# Substitutions in a minibinder against a SiaC family protein

A threonine at the start of a helix, beside loops bearing exposed tyrosines, marked this site on a SiaC family regulatory phosphoprotein domain-containing protein from unclassified Bacteroidota. All structures and binding effects here are model predictions, not experimental findings.

Target sequence: MENLIYKSTKSTPDINLDATNNLIEISGQSYPEDSTTFYQPVFSWIKEYLTQATSKVNVKFKLVYLNTSSSKCVMTILDMLEDAHAEGKEIVVNWHYDSENDAALESGEDFREDLDLNFNLVED

Starting binder, 67 residues: QSEEERLEKAVEMVLEIYRENEEKFAGASRKERRREMQMVKDDGVRRLAKEYGVSYEDALAIVIRRV

Predicted complex (target, then binder):
């Protein structure tokens, strides 16, 4: 399957979805007015990728800011990963945050609390 | 009063509303409180964007700079 790569904008993150290297990377900030429309291709790619994935899936988030609707989209992604993990797939999530960004750390802690995943908080 | 100055004052008003609403959730868990307060902030920014005729994303960028 082809990679999905979006370059960041003022209000949307960098997206790097690479099936060959088993990478799901989302970084930057996210506050598009219509988060569902922005993330729909990301959801579709991840859903298809997870049906085929046989190697360890490496997931990286480094999200400086999320509006409410983007946070819901990130939770949707994490729920897909949790479902795949429950089916036996090996998944590692690394949530990166800068030491001065308390809000990003707190968001990562909140997401981790709701999930049964290998979910690491990584200070940069 | 310039348009920029009006917008900045309105952002301060949204942040004040955010603080006032924080007390409503004093008995809730830290996670639930953060989630509810984020929804209050987003709603305030949407109203602000409509009032001043700017995009939601431009209005929220001003709030982001203050955090």
């Amino acid at each position: 399957m082809e990679n999905l790569i979006y370059k960041s904008t003022k209000s949307t993150p960098d997206i790097n979805l690479d099936a060959t290297n088993n990478l799901i990377e989302i970084s930057g900030q996210s506050y598009p007015e219509d988060s569902t429309t922005f993330y729909q291709p990301v959801f579709s790619w991840i859903k298809e990728y997870l049906t085929q994935a046989t190697s360890k899936v490496n997931v990286k988030f480094k999200l400086v800011y999320l509006n409410t609707s983007s946070s819901k989209c990130v939770m949707t992604i994490l729920d897909m990963l949790e479902d795949a993990h429950a089916e036996g797939k090996e998944i590692v999530v690394n949530w990166h945050y800068d030491s001065e960004n308390d809000a990003a750390l707190e968001s990562g802690e909140d997401f981790r609390e709701d999930l049964d995943l290998n979910f690491n908080l990584v200070e940069d | 009063q310039s348009e920029e100055e009006r917008l900045e004052k309105a952002v301060e008003m949204v942040l004040e509303i955010y603080r006032e609403n924080e007390e409503k959730f004093a008995g809730a868990s830290r996670k639930e409180r953060r989630r509810e307060m984020q929804m209050v902030k987003d709603d305030g920014v949407r109203r602000l964007a409509k009032e001043y005729g700017v995009s939601y994303e431009d209005a929220l960028a001003i709030v982001i700079r203050r955090v």

The binder's helix 2 faced the target's Thr68 and an acidic patch around Asp110, while helix 3 lay against the target's Tyr31 and Tyr65. Each trial made substitutions in the incumbent, the best binder so far.

## 1. Glu57Ala and Ala61Leu

Introducing Glu57Ala and Ala61Leu lowered the predicted affinity. In helix 3, Glu57 had hydrogen-bonded to the target's Ser11 and Glu33 backbone and rested on its Tyr31 and Pro32, while Ala61 had grazed its Lys10 and Tyr31. No reliable complex emerged, and the effects could not be separated.

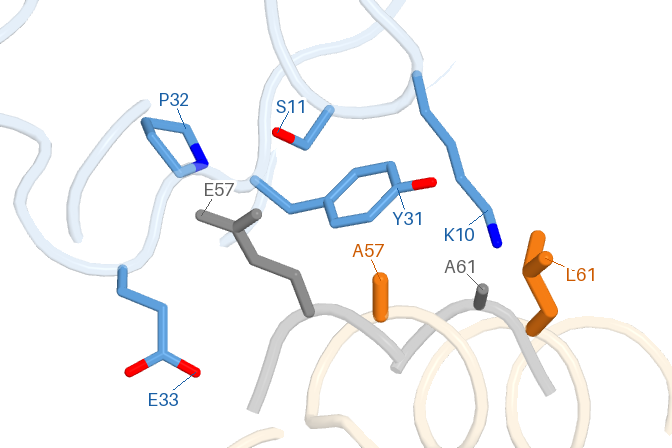
Glu57Ala and Ala61Leu near the target's Ser11 and Tyr31, with old side chains gray, new ones orange and target residues blue. In every panel, a dashed line is a polar contact in that particular model; only those that persist from model to model count as bonds in the text.

## 2. Gln38Met

With Gln38Met, the modelled interaction was disfavoured. Gln38, in helix 2, had hydrogen-bonded to the target's Leu66 backbone and to Thr68. Methionine lacks the amide, which may have mattered in this background, and its placement was uncertain.

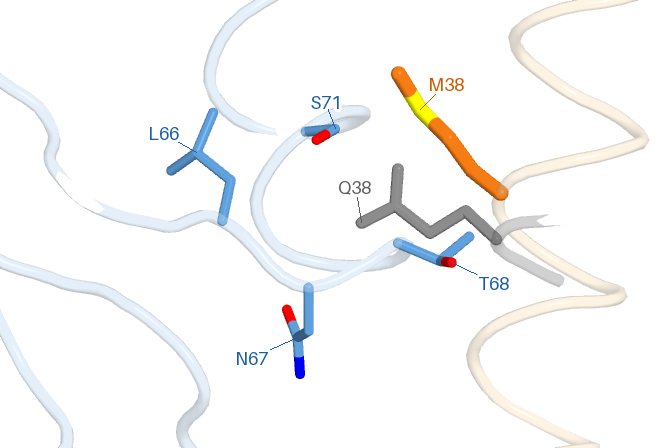
Gln38Met beside the target's Leu66 and Thr68.

## 3. Ala61Leu

The Ala61Leu variant underperformed the incumbent in predicted binding. Alone, this substitution was enough to unsettle the complex, suggesting little room for a bulky side chain beside the target's Lys10 and Tyr31.

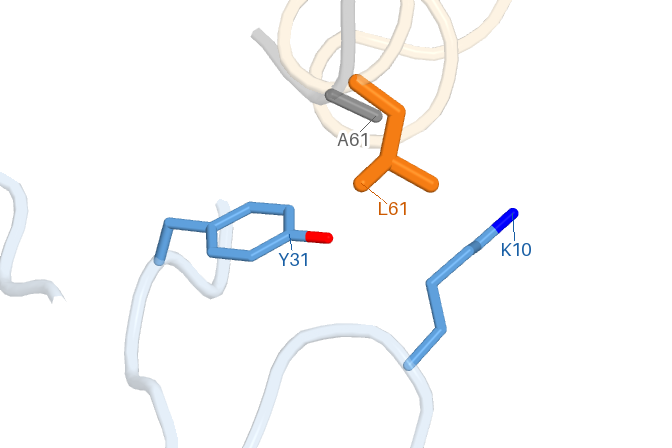
Ala61Leu near the target's Lys10 and Tyr31.

## 4. Glu57Gln

When Glu57Gln was made, predicted recognition deteriorated. Glutamine kept the shape but gave no dependable binding mode. A carboxylate may be the better hydrogen-bond acceptor for the target's loop backbone at Glu33.

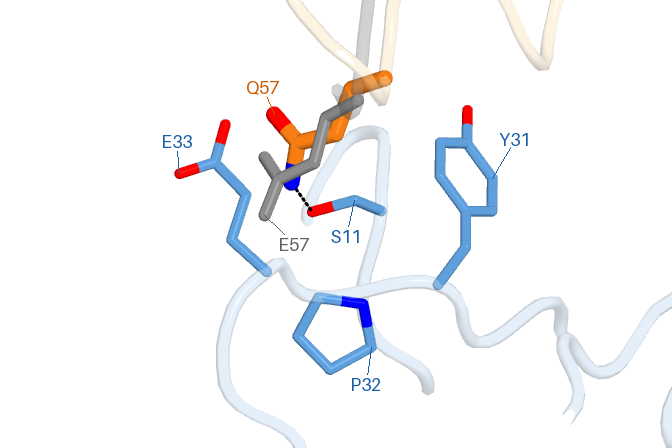
Glu57Gln among the target's Ser11, Tyr31, Pro32 and Glu33.

## 5. Gln38Val

The Gln38Val variant was a weaker predicted binder than the incumbent. Its position on the target was unresolved. Short and nonpolar, valine could not reproduce glutamine's side-chain bond to the target's Leu66 backbone.

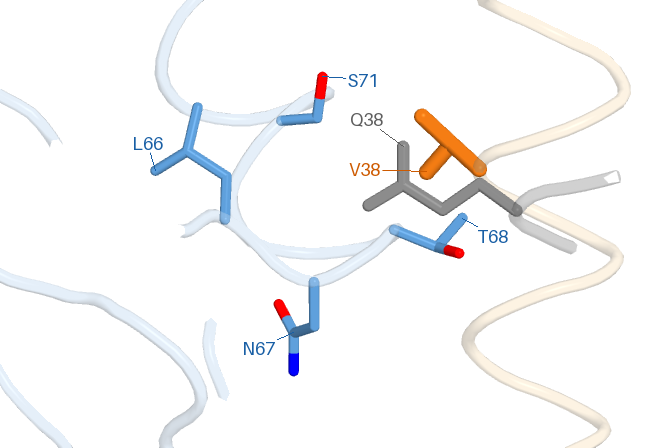
Gln38Val near the target's Leu66 and Thr68.

## 6. Glu57Lys

Introducing Glu57Lys reduced the computed affinity. Although the target's Glu33 offered an opposite charge nearby, no convincing complex formed. Like alanine and glutamine, lysine removed the carboxylate, again pointing to that group as the useful feature.

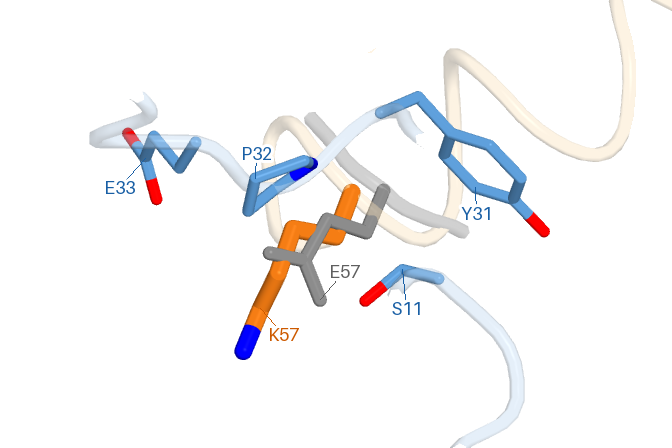
Glu57Lys laid onto the earlier design's pose, near the target's Ser11 and Glu33.

## 7. Asp42Ile

Under Asp42Ile, the predicted interaction was less favourable. Asp42, in helix 2, had hydrogen-bonded to both the backbone and side chain of the target's Thr68. Aspartate suits the exposed backbone amides at the start of a helix; isoleucine cannot satisfy them, perhaps explaining its uncertain docking.

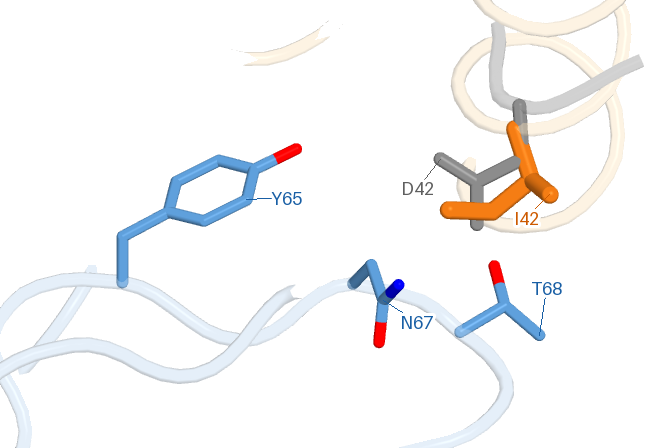
Asp42Ile laid onto the earlier design's pose, beside the target's Asn67 and Thr68.

## 8. Leu60Phe and Ala61Gly

The variant with Leu60Phe and Ala61Gly outperformed the incumbent in predicted binding and replaced it. In helix 3, Leu60 had lain against the target's Tyr31 and Tyr65; Phe60 met Tyr31 and Asn67, while Gly61 only brushed Tyr31. The binder's Gln38 gained a hydrogen bond to the target's Ser71, and Glu57 lost its bond to Ser11. An aromatic ring plausibly suited the tyrosine, with glycine making room, but neither substitution was tested alone.

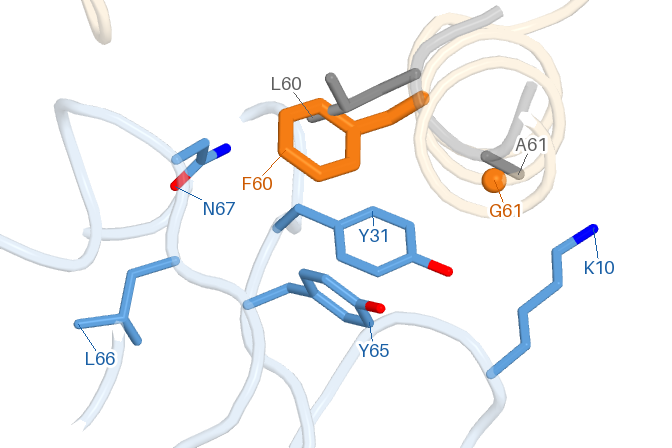
Leu60Phe and Ala61Gly near the target's Tyr31, Tyr65 and Asn67.

## 9. Lys31Val and Phe60His

When Lys31Val and Phe60His were made, modelled recognition deteriorated sharply. Valine gave up the helix 2 lysine's salt bridge to the target's Asp114, and histidine offered a smaller, more polar ring to the target's Tyr31. Either could have left the complex ill-defined.

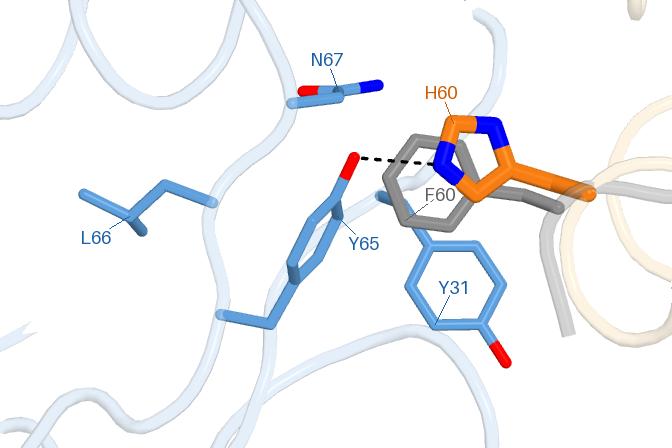
Phe60His near the target's Tyr31 and Asn67.

## 10. Arg34Leu and Gln38Met

The variant carrying Arg34Leu and Gln38Met was a far weaker predicted binder, with no trustworthy orientation. Arg34, in helix 2, had formed a salt bridge with the target's Asp110, and Gln38 had hydrogen-bonded to the target's Leu66, Asn67 and Ser71. Neither nonpolar replacement could make those side-chain bonds.

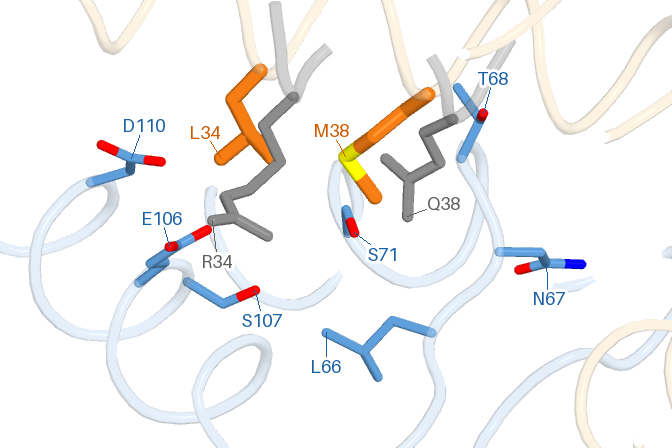
Gln38Met and Arg34Leu near the target's Leu66, Ser71 and Asp110.

## 11. Met39Tyr and Phe60Ile

Introducing Met39Tyr and Phe60Ile greatly lowered the predicted affinity. Met39, in helix 2, had only skimmed the target's Thr68. Tyrosine may have crowded that spot, or isoleucine may have fitted the target's Tyr31 less well than a flat ring; the unsettled model could not distinguish these.

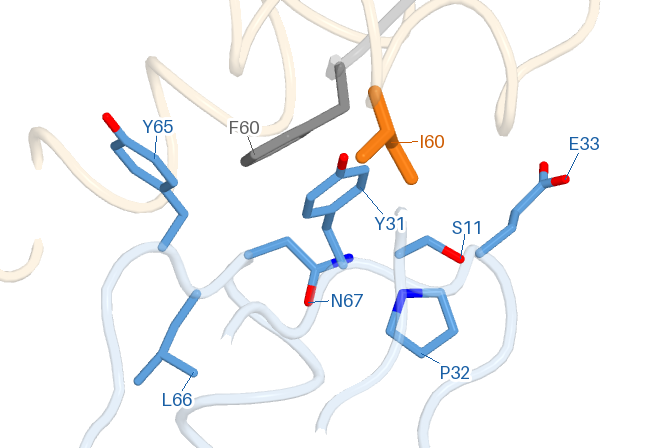
Phe60Ile laid onto the earlier design's pose, near the target's Tyr31 and Asn67.

## 12. Asp42Ile and Asp58Ile

With Asp42Ile and Asp58Ile, the computed interaction was strongly disfavoured, and no clear arrangement emerged. The pair removed the carboxylates that bonded to the target's Thr68 and, from helix 3, paired with its Lys10. Asp42Ile had already fared poorly alone, so the share due to Asp58Ile was unknown.

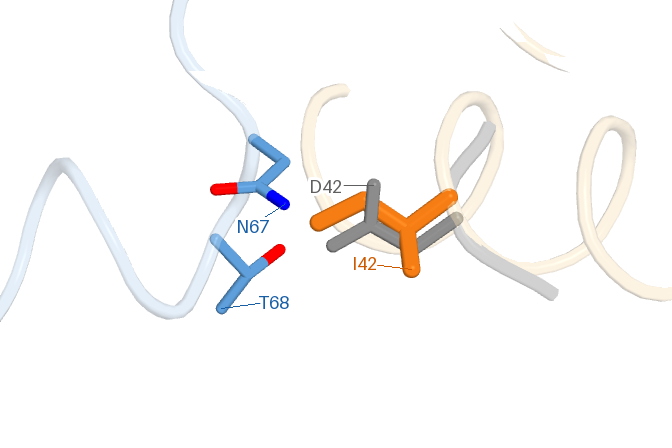
Asp42Ile laid onto the earlier design's pose, beside the target's Asn67 and Thr68.

## 13. Asp58His and Phe60His

The variant with Asp58His and Phe60His fell far below the incumbent in predicted binding. It gave up the negative charge facing the target's Lys10 and the nonpolar ring on its Tyr31, and could not be reliably placed. Both variants containing His60 fared badly, though each carried another change.

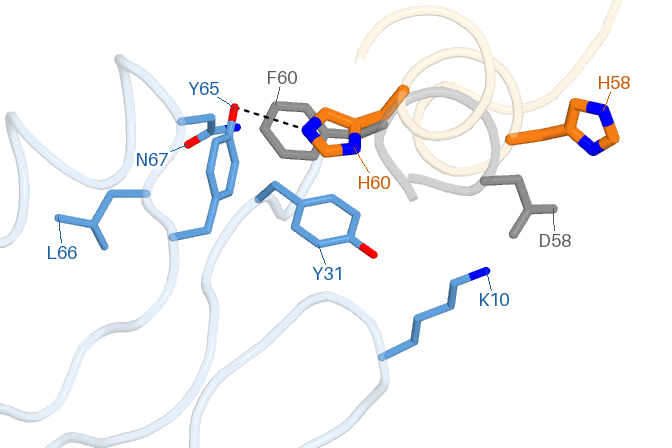
Phe60His and Asp58His near the target's Tyr31 and Lys10.

## 14. Arg34Gln and Phe60Asn

When Arg34Gln and Phe60Asn were made, predicted recognition worsened greatly. Neutral glutamine could not form a salt bridge with the target's Asp110, and asparagine offered little surface to its Tyr31. With the binding mode uncertain, neither could be singled out.

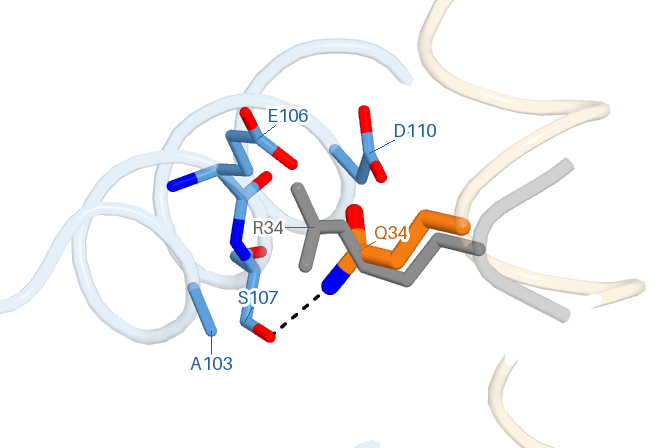
Arg34Gln near the target's Glu106, Ser107 and Asp110.

## 15. Gln38Met

On the incumbent carrying Phe60 and Gly61, Gln38Met was predicted to bind about equally well, and was not retained. Met38 made a hydrogen bond through its own backbone to the target's Thr68, but glutamine's side-chain bonds disappeared, as did Asp42's bonds to Thr68. The contacts did not explain this tolerance, though the contrast with trial 2 suggested that the need for glutamine depended on the background.

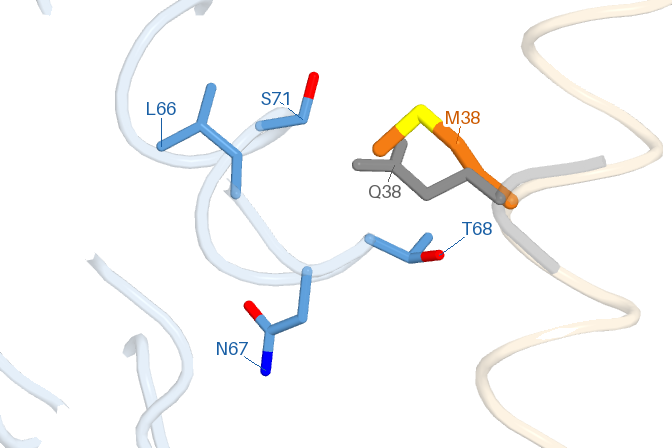
Gln38Met near the target's Leu66, Asn67, Thr68 and Ser71.

## 16. Lys31Ser and Ile64Gly

Introducing Lys31Ser and Ile64Gly lowered the modelled affinity. Ser31 still touched the target's Asp110 but lost the salt bridge to Asp114. In helix 3, Ile64 had covered the target's Tyr31 and Tyr65, whereas glycine scarcely reached Tyr65. The binder's Asp42 also released the target's Thr68. Lost nonpolar packing was one plausible cause, though not isolated.

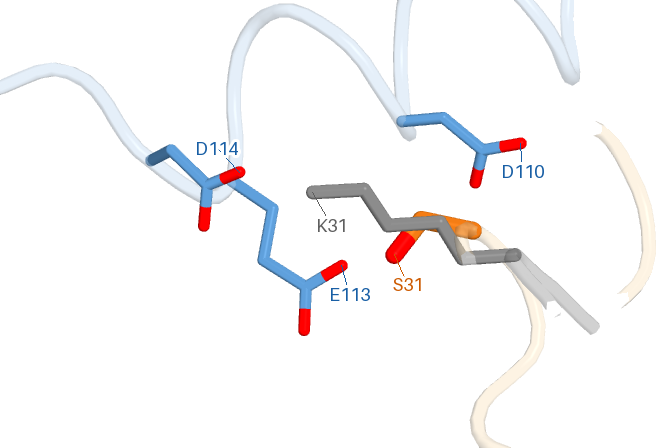
Lys31Ser near the target's Asp110, Glu113 and Asp114.

## 17. Lys41Arg

Under Lys41Arg, the predicted interaction was favoured, and this variant became the incumbent. Lys41, in helix 2, had made no lasting contact; arginine hydrogen-bonded to the target's Leu66 backbone, taking over from Gln38. The binder's Asp42 also settled against the target's Asn67. The longer reach and multiple donors of arginine probably suited an exposed backbone carbonyl.

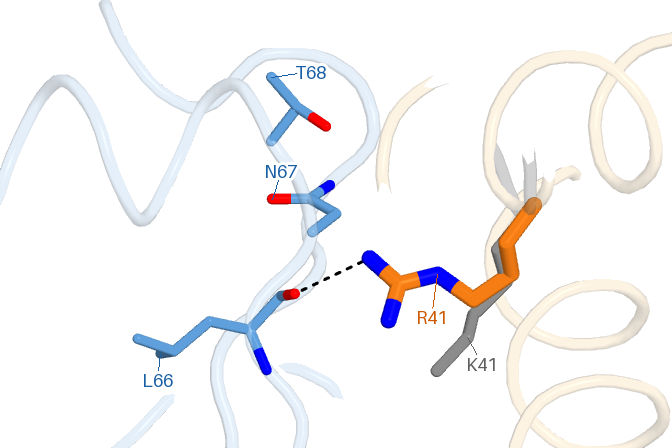
Lys41Arg beside the target's Leu66, Asn67 and Thr68.

## 18. Ile62Val

The Ile62Val variant far outperformed the incumbent in predicted binding and was carried forward. Neither side chain at this helix 3 position steadily touched the target. Elsewhere, the binder's Arg30 gained a salt bridge to the target's Glu106, Asp42 packed against Thr68 and Phe60 reached Leu66, while Lys31 lost its bridge to Asp114. The smaller residue may have let the helices settle differently, but no direct contact explained the gain.

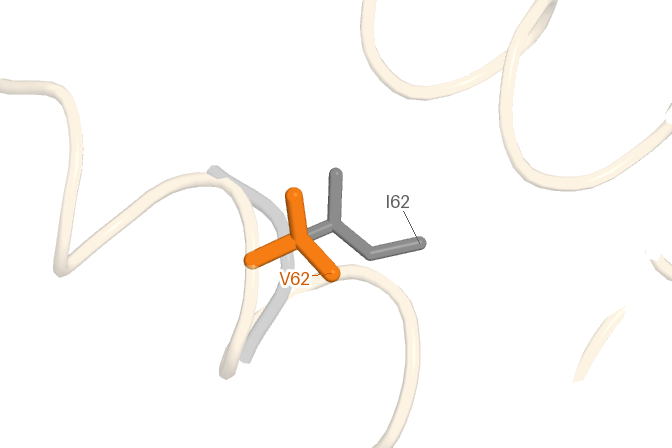
Ile62Val, with no target residue close enough to be drawn.

## 19. Asp42Val

When Asp42Val was made, predicted recognition deteriorated severely, leaving no credible complex. Aspartate had nestled against the target's Asn67 and Thr68 and hydrogen-bonded to the latter. Valine, like isoleucine, is branched and nonpolar, and probably suited this polar helix end poorly.

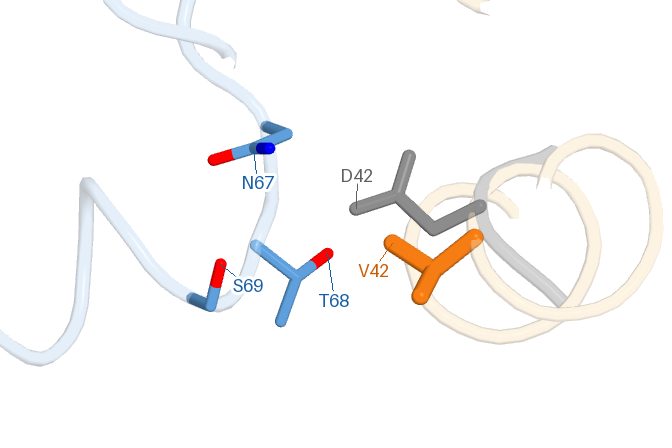
Asp42Val laid onto the earlier design's pose, near the target's Asn67, Thr68 and Ser69.

## The resulting design

The best design came from trial 18 and carried Lys41Arg, Leu60Phe, Ala61Gly and Ile62Val. It was predicted to bind far better than the start, with a confidently modelled interface.

Final binder: QSEEERLEKAVEMVLEIYRENEEKFAGASRKERRREMQMVRDDGVRRLAKEYGVSYEDAFGVVIRRV

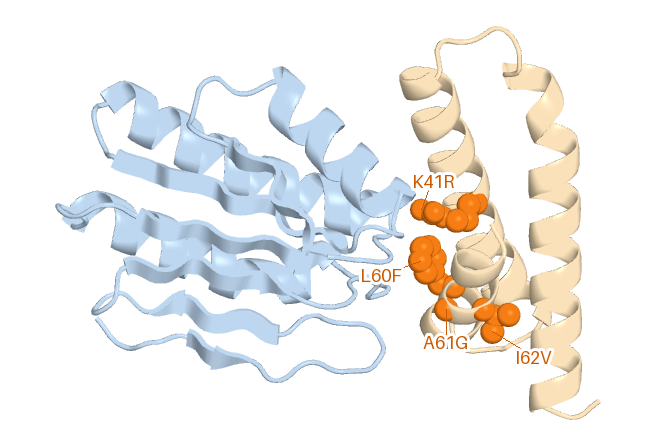
The final complex, target pale blue and binder pale orange, with side chains differing from the start as orange spheres.

## What the target wants

The predictions favoured polar partners for the target's Leu66 to Thr68 stretch: aspartate at binder position 42 for Thr68, and arginine at 41 for the Leu66 backbone. In helix 3, they favoured glutamate at 57 for the target's Glu33 backbone, phenylalanine at 60 on its Tyr31 together with glycine at 61, and valine at 62, away from the interface.

Support was less direct for the binder's Ile64 on the target's Tyr65, Asp58 opposite Lys10, and basic residues at 31 and 34 facing the acidic patch, since these were changed only in pairs.

The predictions argued against branched nonpolar residues at 42, removing the carboxylate at 57, and bulk at 61. Every pair that replaced Phe60 also fared badly, while the cost of replacing Gln38 depended on the surrounding sequence.